# Mutations of a minibinder against a LysR-type HTH protein

The target was an HTH lysR-type domain-containing protein from the Bacteroidota/Chlorobiota group.

Target sequence: MPSKKNYTLKVRIWIDEDQGPFLGVGRAALLQKIGETGSITNAAKALRMSYRNAWQLVEDMNRRSALPLVEKIHGGAKGSGAVLTKEGARLVKAFATVQEEIRAHARKKISKLFPGQIG

Starting minibinder: DEEREIQALLESAARFALRFPELRVRAVAVEVGEYAYLARLEDGRVVPSFSRRGASLSDEEFERLRQ

Computed backbone of the complex, before any changes:
Amino acid sequence: MPSKKNYTLKVRIWIDEDQGPFLGVGRAALLQKIGETGSITNAAKALRMSYRNAWQLVEDMNRRSALPLVEKIHGGAKGSGAVLTKEGARLVKAFATVQEEIRAHARKKISKLFPGQIG
Amino acid sequence: DEEREIQALLESAARFALRFPELRVRAVAVEVGEYAYLARLEDGRVVPSFSRRGASLSDEEFERLRQ
């Protein structure tokens, strides 16, 4: 009997602004980690990227978005930190939701050709 | 001919992204097994950039092909 194959379905999306491609899975993950940690430094560590690279991505996203996505928090007992703006949080949630909707749709259609074989 | 049917279903999955105009999805990559489909989405249309049968693509390879 032939072995059952297990195929992995991968779906990736990119959204853009007026200046071209803007946010893919990598930038979305960075924003999500900033929201979770309150720190660009800690988000960069969690994603195994340099602080300089993470900072440059944040600056590029803020520059290319109509509204800022990340704000610096100055002062206070802990010193500087970062937080998602309302727009940043909205985009992270919308990106994740839409990516999962496309994935679920793709899985449904492709599973008909590979019954029981899509992971 | 089955290969073409699989590619048509991958395209259909990518076209589903057009149903979210508020997010302005501009590119979609869909891969299952040996089959892959990458397209840009422009003005309600799917513009294919890549279609492949063969070895699976890594996340890094998909990112390069999208650009």

All structures and binding effects described here came from computation, and none was measured.

1. Candidate L10A+L23M+A29M+R66Y improved predicted binding over the starting design and became the best design so far. In the loop after the binder's first helix, M23 kept leucine's hydrophobic contacts with target I15, A94 and V98 and also reached F95. Binder M29, in the first strand, retained the backbone hydrogen bond to target R12 and the contact with W14. In the binder's helices, A10 gave up a marginal contact with target I110, and Y66 met target P21 where arginine had met W14. No single mutation could be credited.

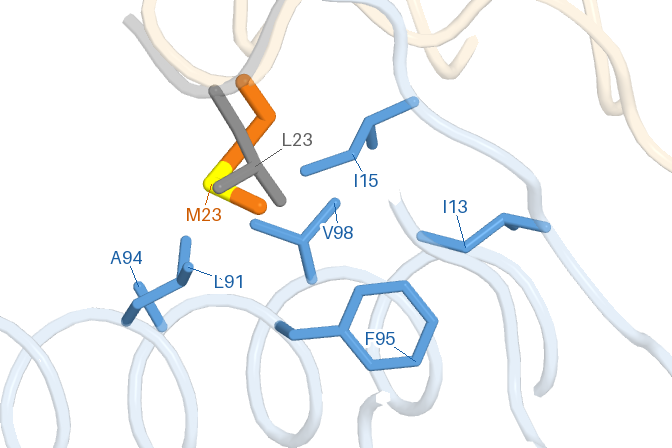
L23M beside target I15, A94, F95 and V98, with the old side chain gray, the new one orange and target residues blue, as in all close-ups. The close-ups each come from a single predicted structure, whose polar contacts are dashed; some don't hold up in repeat predictions, and the text doesn't count them.

2. With E2V+R26N+A27K+V30A, predicted binding was essentially unchanged, and the mutations were dropped. Binder strand positions 26 and 27 kept their backbone hydrogen bonds to target W14, and both new side chains touched that residue. N26 replaced a salt bridge to target D16 with a hydrogen bond, A30 remained peripheral, and V2 in the first helix lost target F114. The strand may tolerate such changes because its pairing uses backbone atoms.

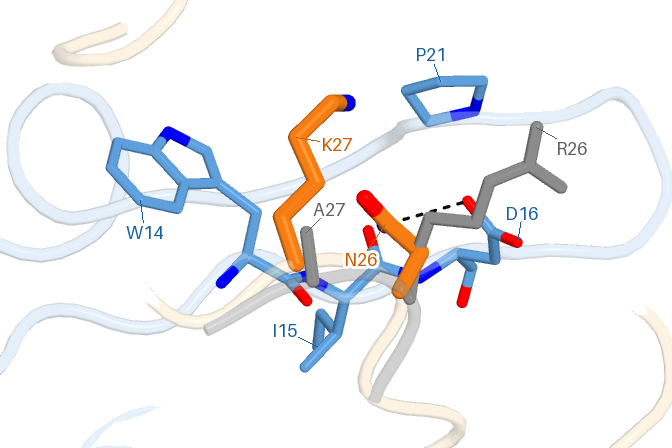
R26N and A27K with target W14, I15, D16 and P21.

3. A27E+V32T+G33L was disfavored by the calculation. At the end of the binder's first strand, V32 had rested against target Y7 and I110, whereas T32 only grazed T8 and I110. Binder E27 kept the backbone pairing, and loop residue L33 made little contact. Placing a hydroxyl in a hydrophobic site was a plausible cost.

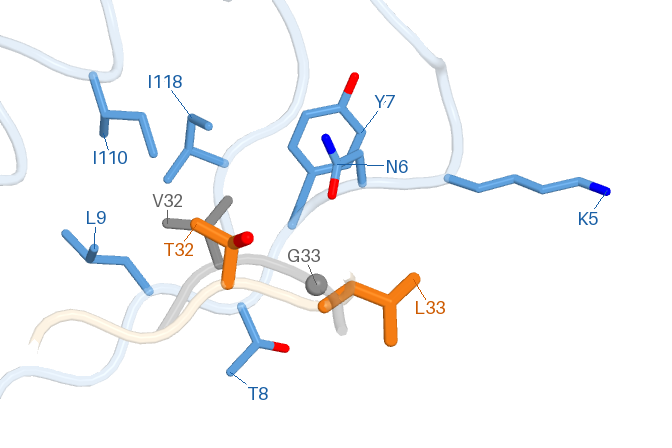
V32T and G33L near target Y7, T8, L9 and I110.

4. The modelled interaction got weaker with F20L+Y66L. Binder loop residue F20 had lain against V98 and E101 of a target helix, and leucine exchanged V98 for I102. In the binder's second helix, L66 kept target P21 and added W14, while the salt bridge from binder R24 to target D18 disappeared. An aromatic ring at position 20 may cover the helix better.

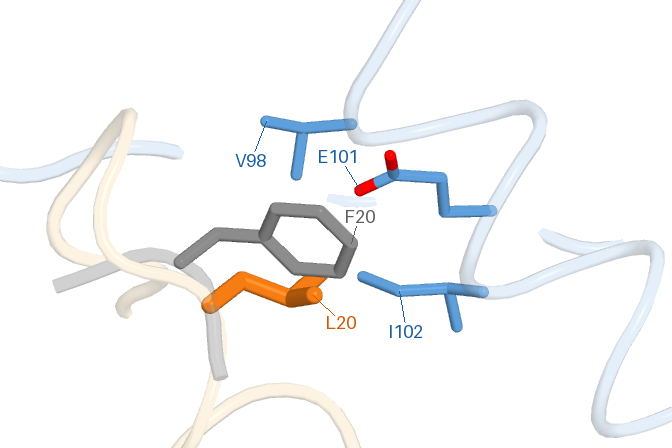
F20L against target V98, E101 and I102.

5. Q7R+V25I left predicted binding about the same and was not retained. Position 7, in the binder's first helix, had no consistent target contact before or after. Loop residue I25 touched target I13 as valine had, consistent with a conservative hydrophobic exchange.

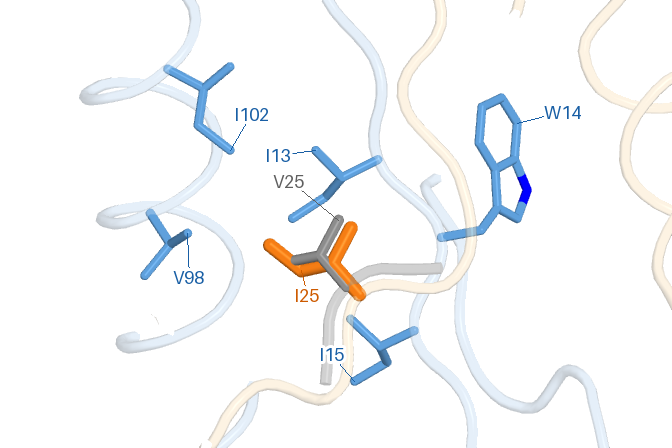
V25I with target I13, I15, V98 and I102.

6. L9A+F16P was expected to be a much weaker binder. In the binder's first helix, L9 had fitted against target A106, K109 and I110, and F16 against E101, I102 and H105. A9 only brushed I110 and L113, and P16 kept H105 alone. Both mutations removed hydrophobic surface, and proline, which lacks an amide hydrogen, probably also disturbed the helix.

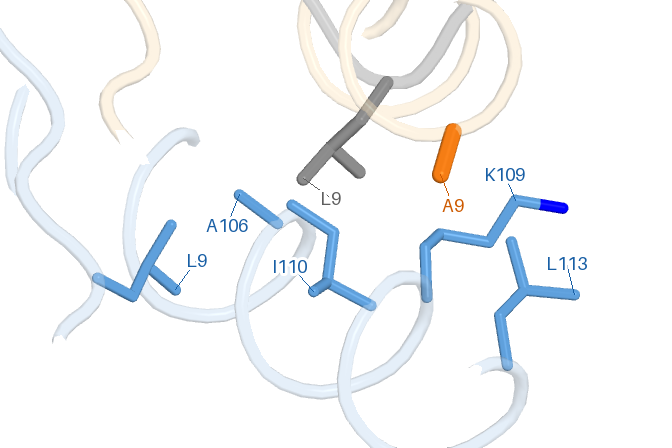
L9A facing target A106, K109, I110 and L113.

7. Predicted binding was reduced by F20A+A27G. Binder A20 still touched target V98 but lost E101, again suggesting a benefit from the ring. G27 preserved the backbone bond to target W14, although glycine may loosen a strand, and binder M29 and L38 both lost contact with that tryptophan.

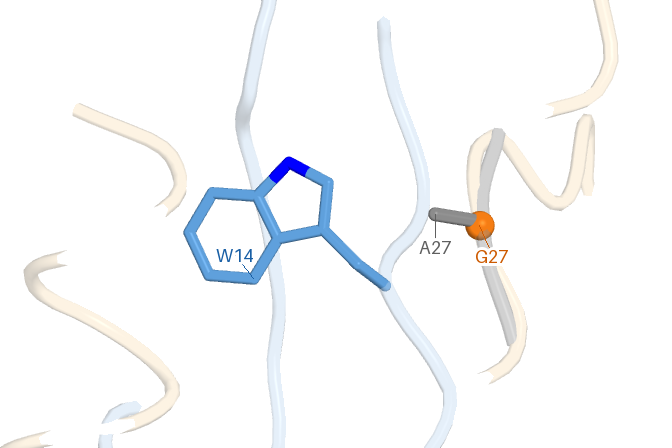
A27G beside target W14.

8. The calculation favored I6A+V25I+R40V, which became the best design so far. Binder A6, in the first helix, lightly touched target F114, where isoleucine had made no consistent contact. I25 kept target I13, and position 40 in the binder's second strand stayed clear of the target. Elsewhere, binder E2 gained polar contacts with target K5 and Y7, while M23 lost target I15 and F95. V25I had appeared in a neutral candidate, hinting that the other mutations mattered, but the contacts did not settle this.

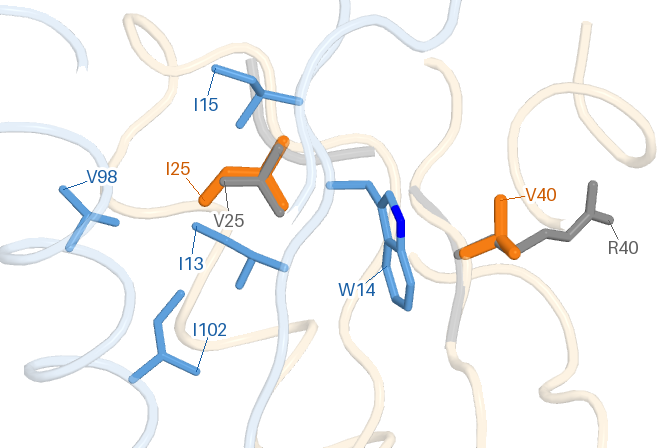
V25I and R40V, shown with target I13, I15, V98 and I102.

9. A6P+M23K+F62Y sharply reduced predicted binding. Binder M23 had touched target A94 and V98, but lysine kept only V98 and brought a charge to a nonpolar patch. P6 lost the light contact with target F114, and nearby binder E2 lost target K5, Y7 and F114, perhaps through helix distortion. In the binder's second helix, Y62 kept target W14 and P21 and added a hydrogen bond to D16, making it a less likely cause.

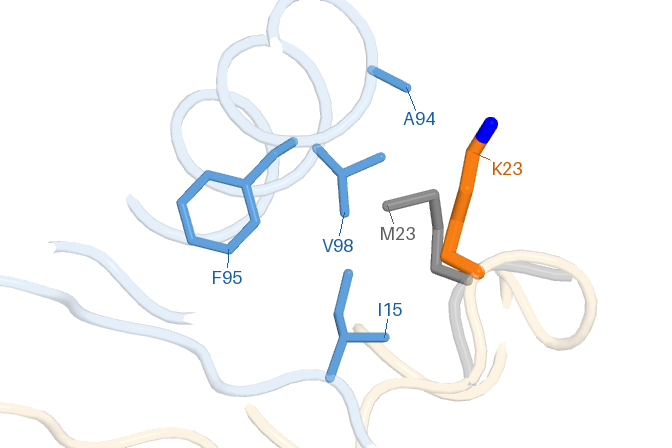
M23K with target I15, A94, F95 and V98.

10. P48S+S49V was expected to be a stronger binder and became the best design so far. Both positions lay in the binder's third strand and had no consistent target contact before or after, so contacts did not explain the gain. Removing proline and adding a β-branched residue may have stabilized the binder's sheet.

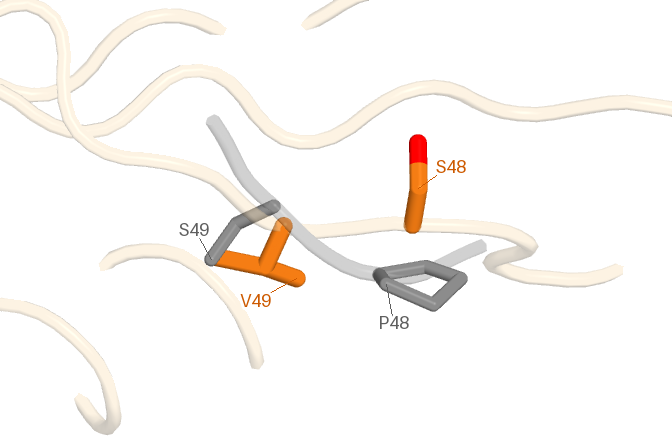
P48S and S49V, with no target residue close enough to be drawn.

11. For I25T+L57V+D59Q+Y66F, the modelled interaction got much weaker. Binder D59, in the second helix, had hydrogen-bonded to target W14 and the backbone of G24, G26 and R27, whereas glutamine merely skimmed W14. A short carboxylate probably suits these backbone amides at the start of a target helix. In the binder's loops, V57 lost target W14 and a backbone hydrogen bond to R12, and polar T25 loosened from target I13. Binder F66 sat closer to target P21, evidently without compensating.

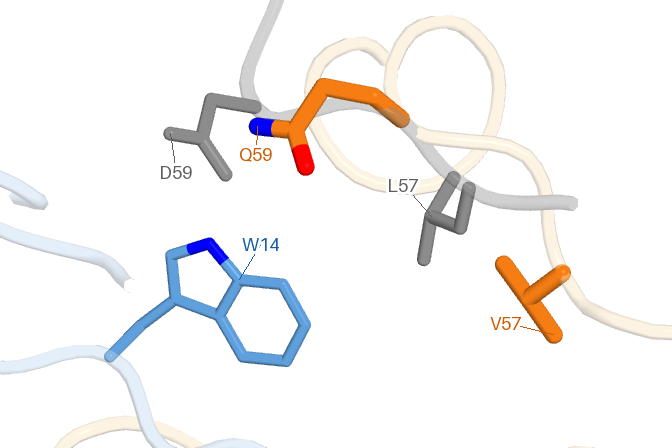
D59Q and L57V near target W14, with the old binder laid onto the new pose.

12. A6P+L9F+S12K, all in the binder's first helix, was strongly disfavored by the calculation. Binder S12 had hydrogen-bonded to target H105, while lysine found no lasting partner and may have been repelled by target K109. F9 kept target I110 but traded A106 and K109 for L113, and P6 again made no stable contact. Together the mutations probably seated the helix poorly.

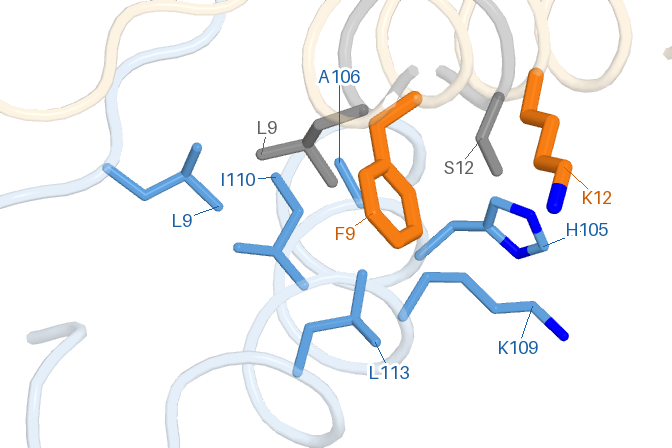
L9F and S12K along target H105, A106, K109, I110 and L113.

13. Predicted binding fell steeply with M23E+I25L+M29A+Y66R. Binder E23 kept only target V98 from a patch that had included I15 and A94, so this site appeared to suit neither charge. Binder A29 retained methionine's partners, L25 added target I15 and V98, and R66 formed a salt bridge with target D16. The added contacts did not offset the combined cost.

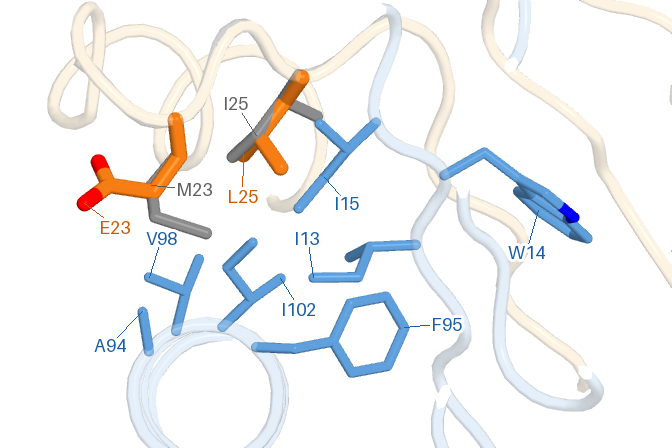
I25L and M23E among target I13, I15, A94, F95, V98 and I102.

14. E5K+V28A+V32L+D59N was expected to be a far weaker binder. Binder N59 lost all of aspartate's contacts despite its similar size, suggesting that the negative charge mattered. In the binder's first strand, A28 largely withdrew from target I13, while L32 kept target Y7, I110 and F114 and added L9. K5, in the first helix, kept target L113 and F114 and gained a hydrogen bond to the L113 backbone.

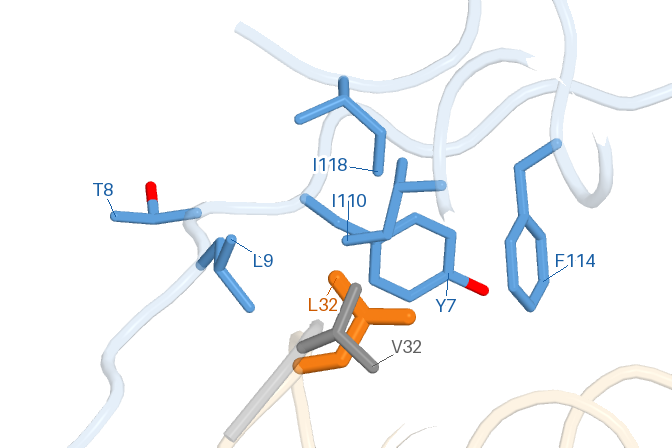
V32L among target Y7, L9, I110 and F114.

15. The calculation strongly disfavored A13L+L57F+E60D. Binder L13 pressed against target H105 and A106, where alanine had made only faint contact with I102 and H105. Nearby, binder F16 lost target E101 and A17 lost target I102, so the extra bulk may have wedged the helices apart. Binder F57 kept its backbone bond to target R12 but lost W14, and D60, in the second helix, gave up marginal contacts with target R27 and L57.

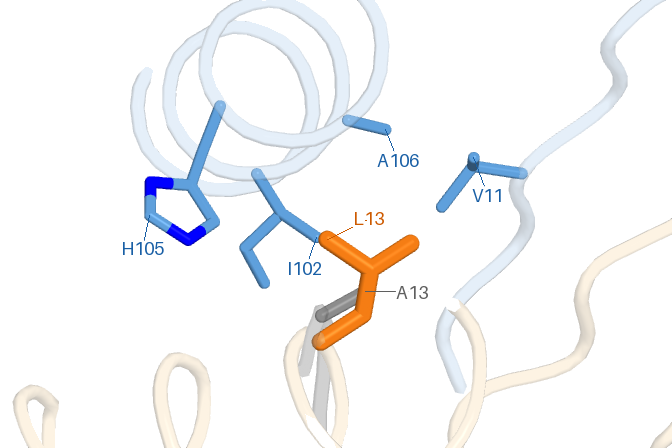
A13L facing target V11, I102, H105 and A106.

16. F16P+F20L+M29A greatly reduced predicted binding. No reliable bound arrangement emerged, so the new contacts could not be assessed. The mutations removed both binder rings that had covered target V98, E101, I102 and H105, and shortened the strand side chain beside target W14.

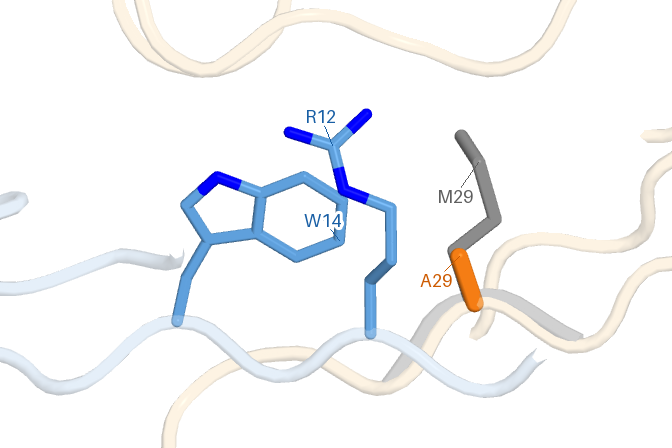
M29A with target R12 and W14.

17. With F16P+M29A, the modelled interaction was likewise much weaker. The placement of the binder was again uncertain, so keeping F20 did not rescue it. Proline at binder position 16 was the suspected cause, as in candidate 6, although it was never tested alone.

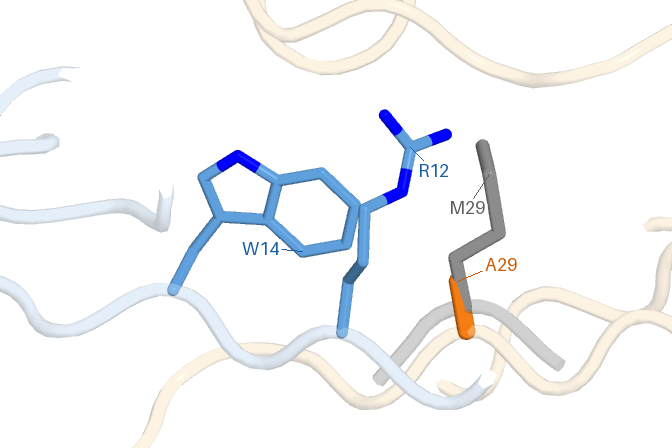
M29A next to target R12 and W14.

18. F20L+M29A was also expected to be a much weaker binder. Binder L20 touched only target I102, having lost V98 and E101, while A29 kept the backbone bond to target R12 and the contact with W14. Every candidate carrying M29A fared poorly, so methionine may contribute more than its contacts showed, but other mutations always accompanied it.

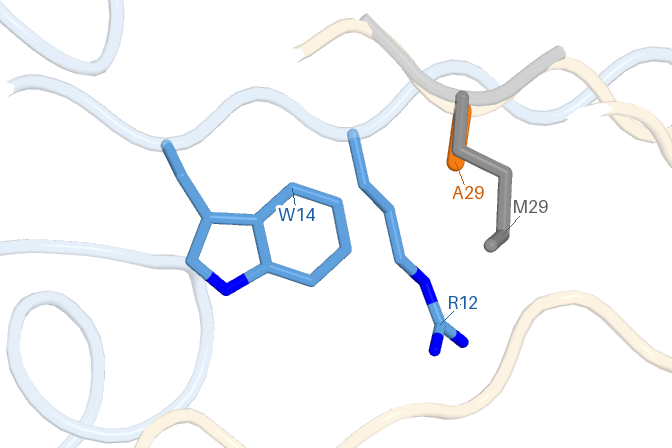
M29A alongside target R12 and W14.

19. Predicted binding was roughly unchanged by E5K+E63Q, which was not kept. Binder K5 behaved as in candidate 14, making it an unlikely source of that loss. In the binder's second helix, Q63 kept target P21 and replaced salt bridges to R27 and R64 with hydrogen bonds to R64 and the F22 backbone, apparently an even trade.

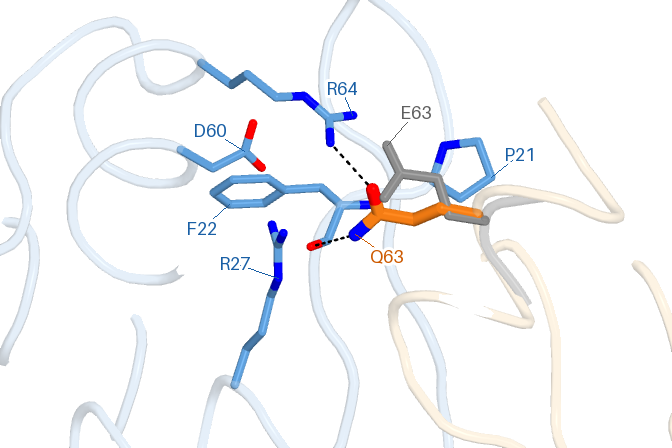
E63Q with target P21, F22, R27 and R64.

Candidate 10 was the best overall, with a confidently modelled interface and much stronger predicted binding than the start. It carried I6A+L10A+L23M+V25I+A29M+R40V+P48S+S49V+R66Y.

Final minibinder: DEEREAQALAESAARFALRFPEMRIRAVMVEVGEYAYLAVLEDGRVVSVFSRRGASLSDEEFERLYQ

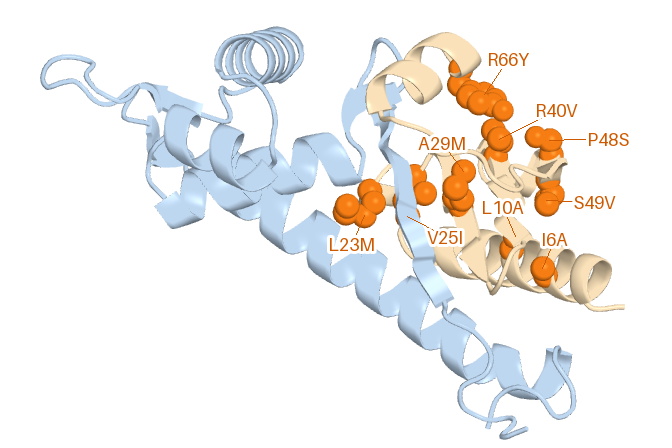
The final complex, with the target pale blue, the binder pale orange and side chains that differ from the start as orange spheres.

The predictions favored a binder strand at positions 26–31 paired with target K10, R12 and W14, with hydrophobic V28, M29 and V32 and with L57 against target W14. Along the target helix from A94 to L113, they favored binder L9, aromatic F16 and F20, a small hydrogen-bonding S12, a small A13, and nonpolar residues at 23 and 25. Binder D59 supplied a carboxylate to the target backbone at G24, G26 and R27, whereas charges at binder positions 5, 26 and 63 appeared replaceable. Although these lessons came from combined mutations, the calculations argued against proline in the first helix, charge at 23, bulk at 12 or 13, smaller side chains at 16, 20 or 29, and neutral replacements for D59.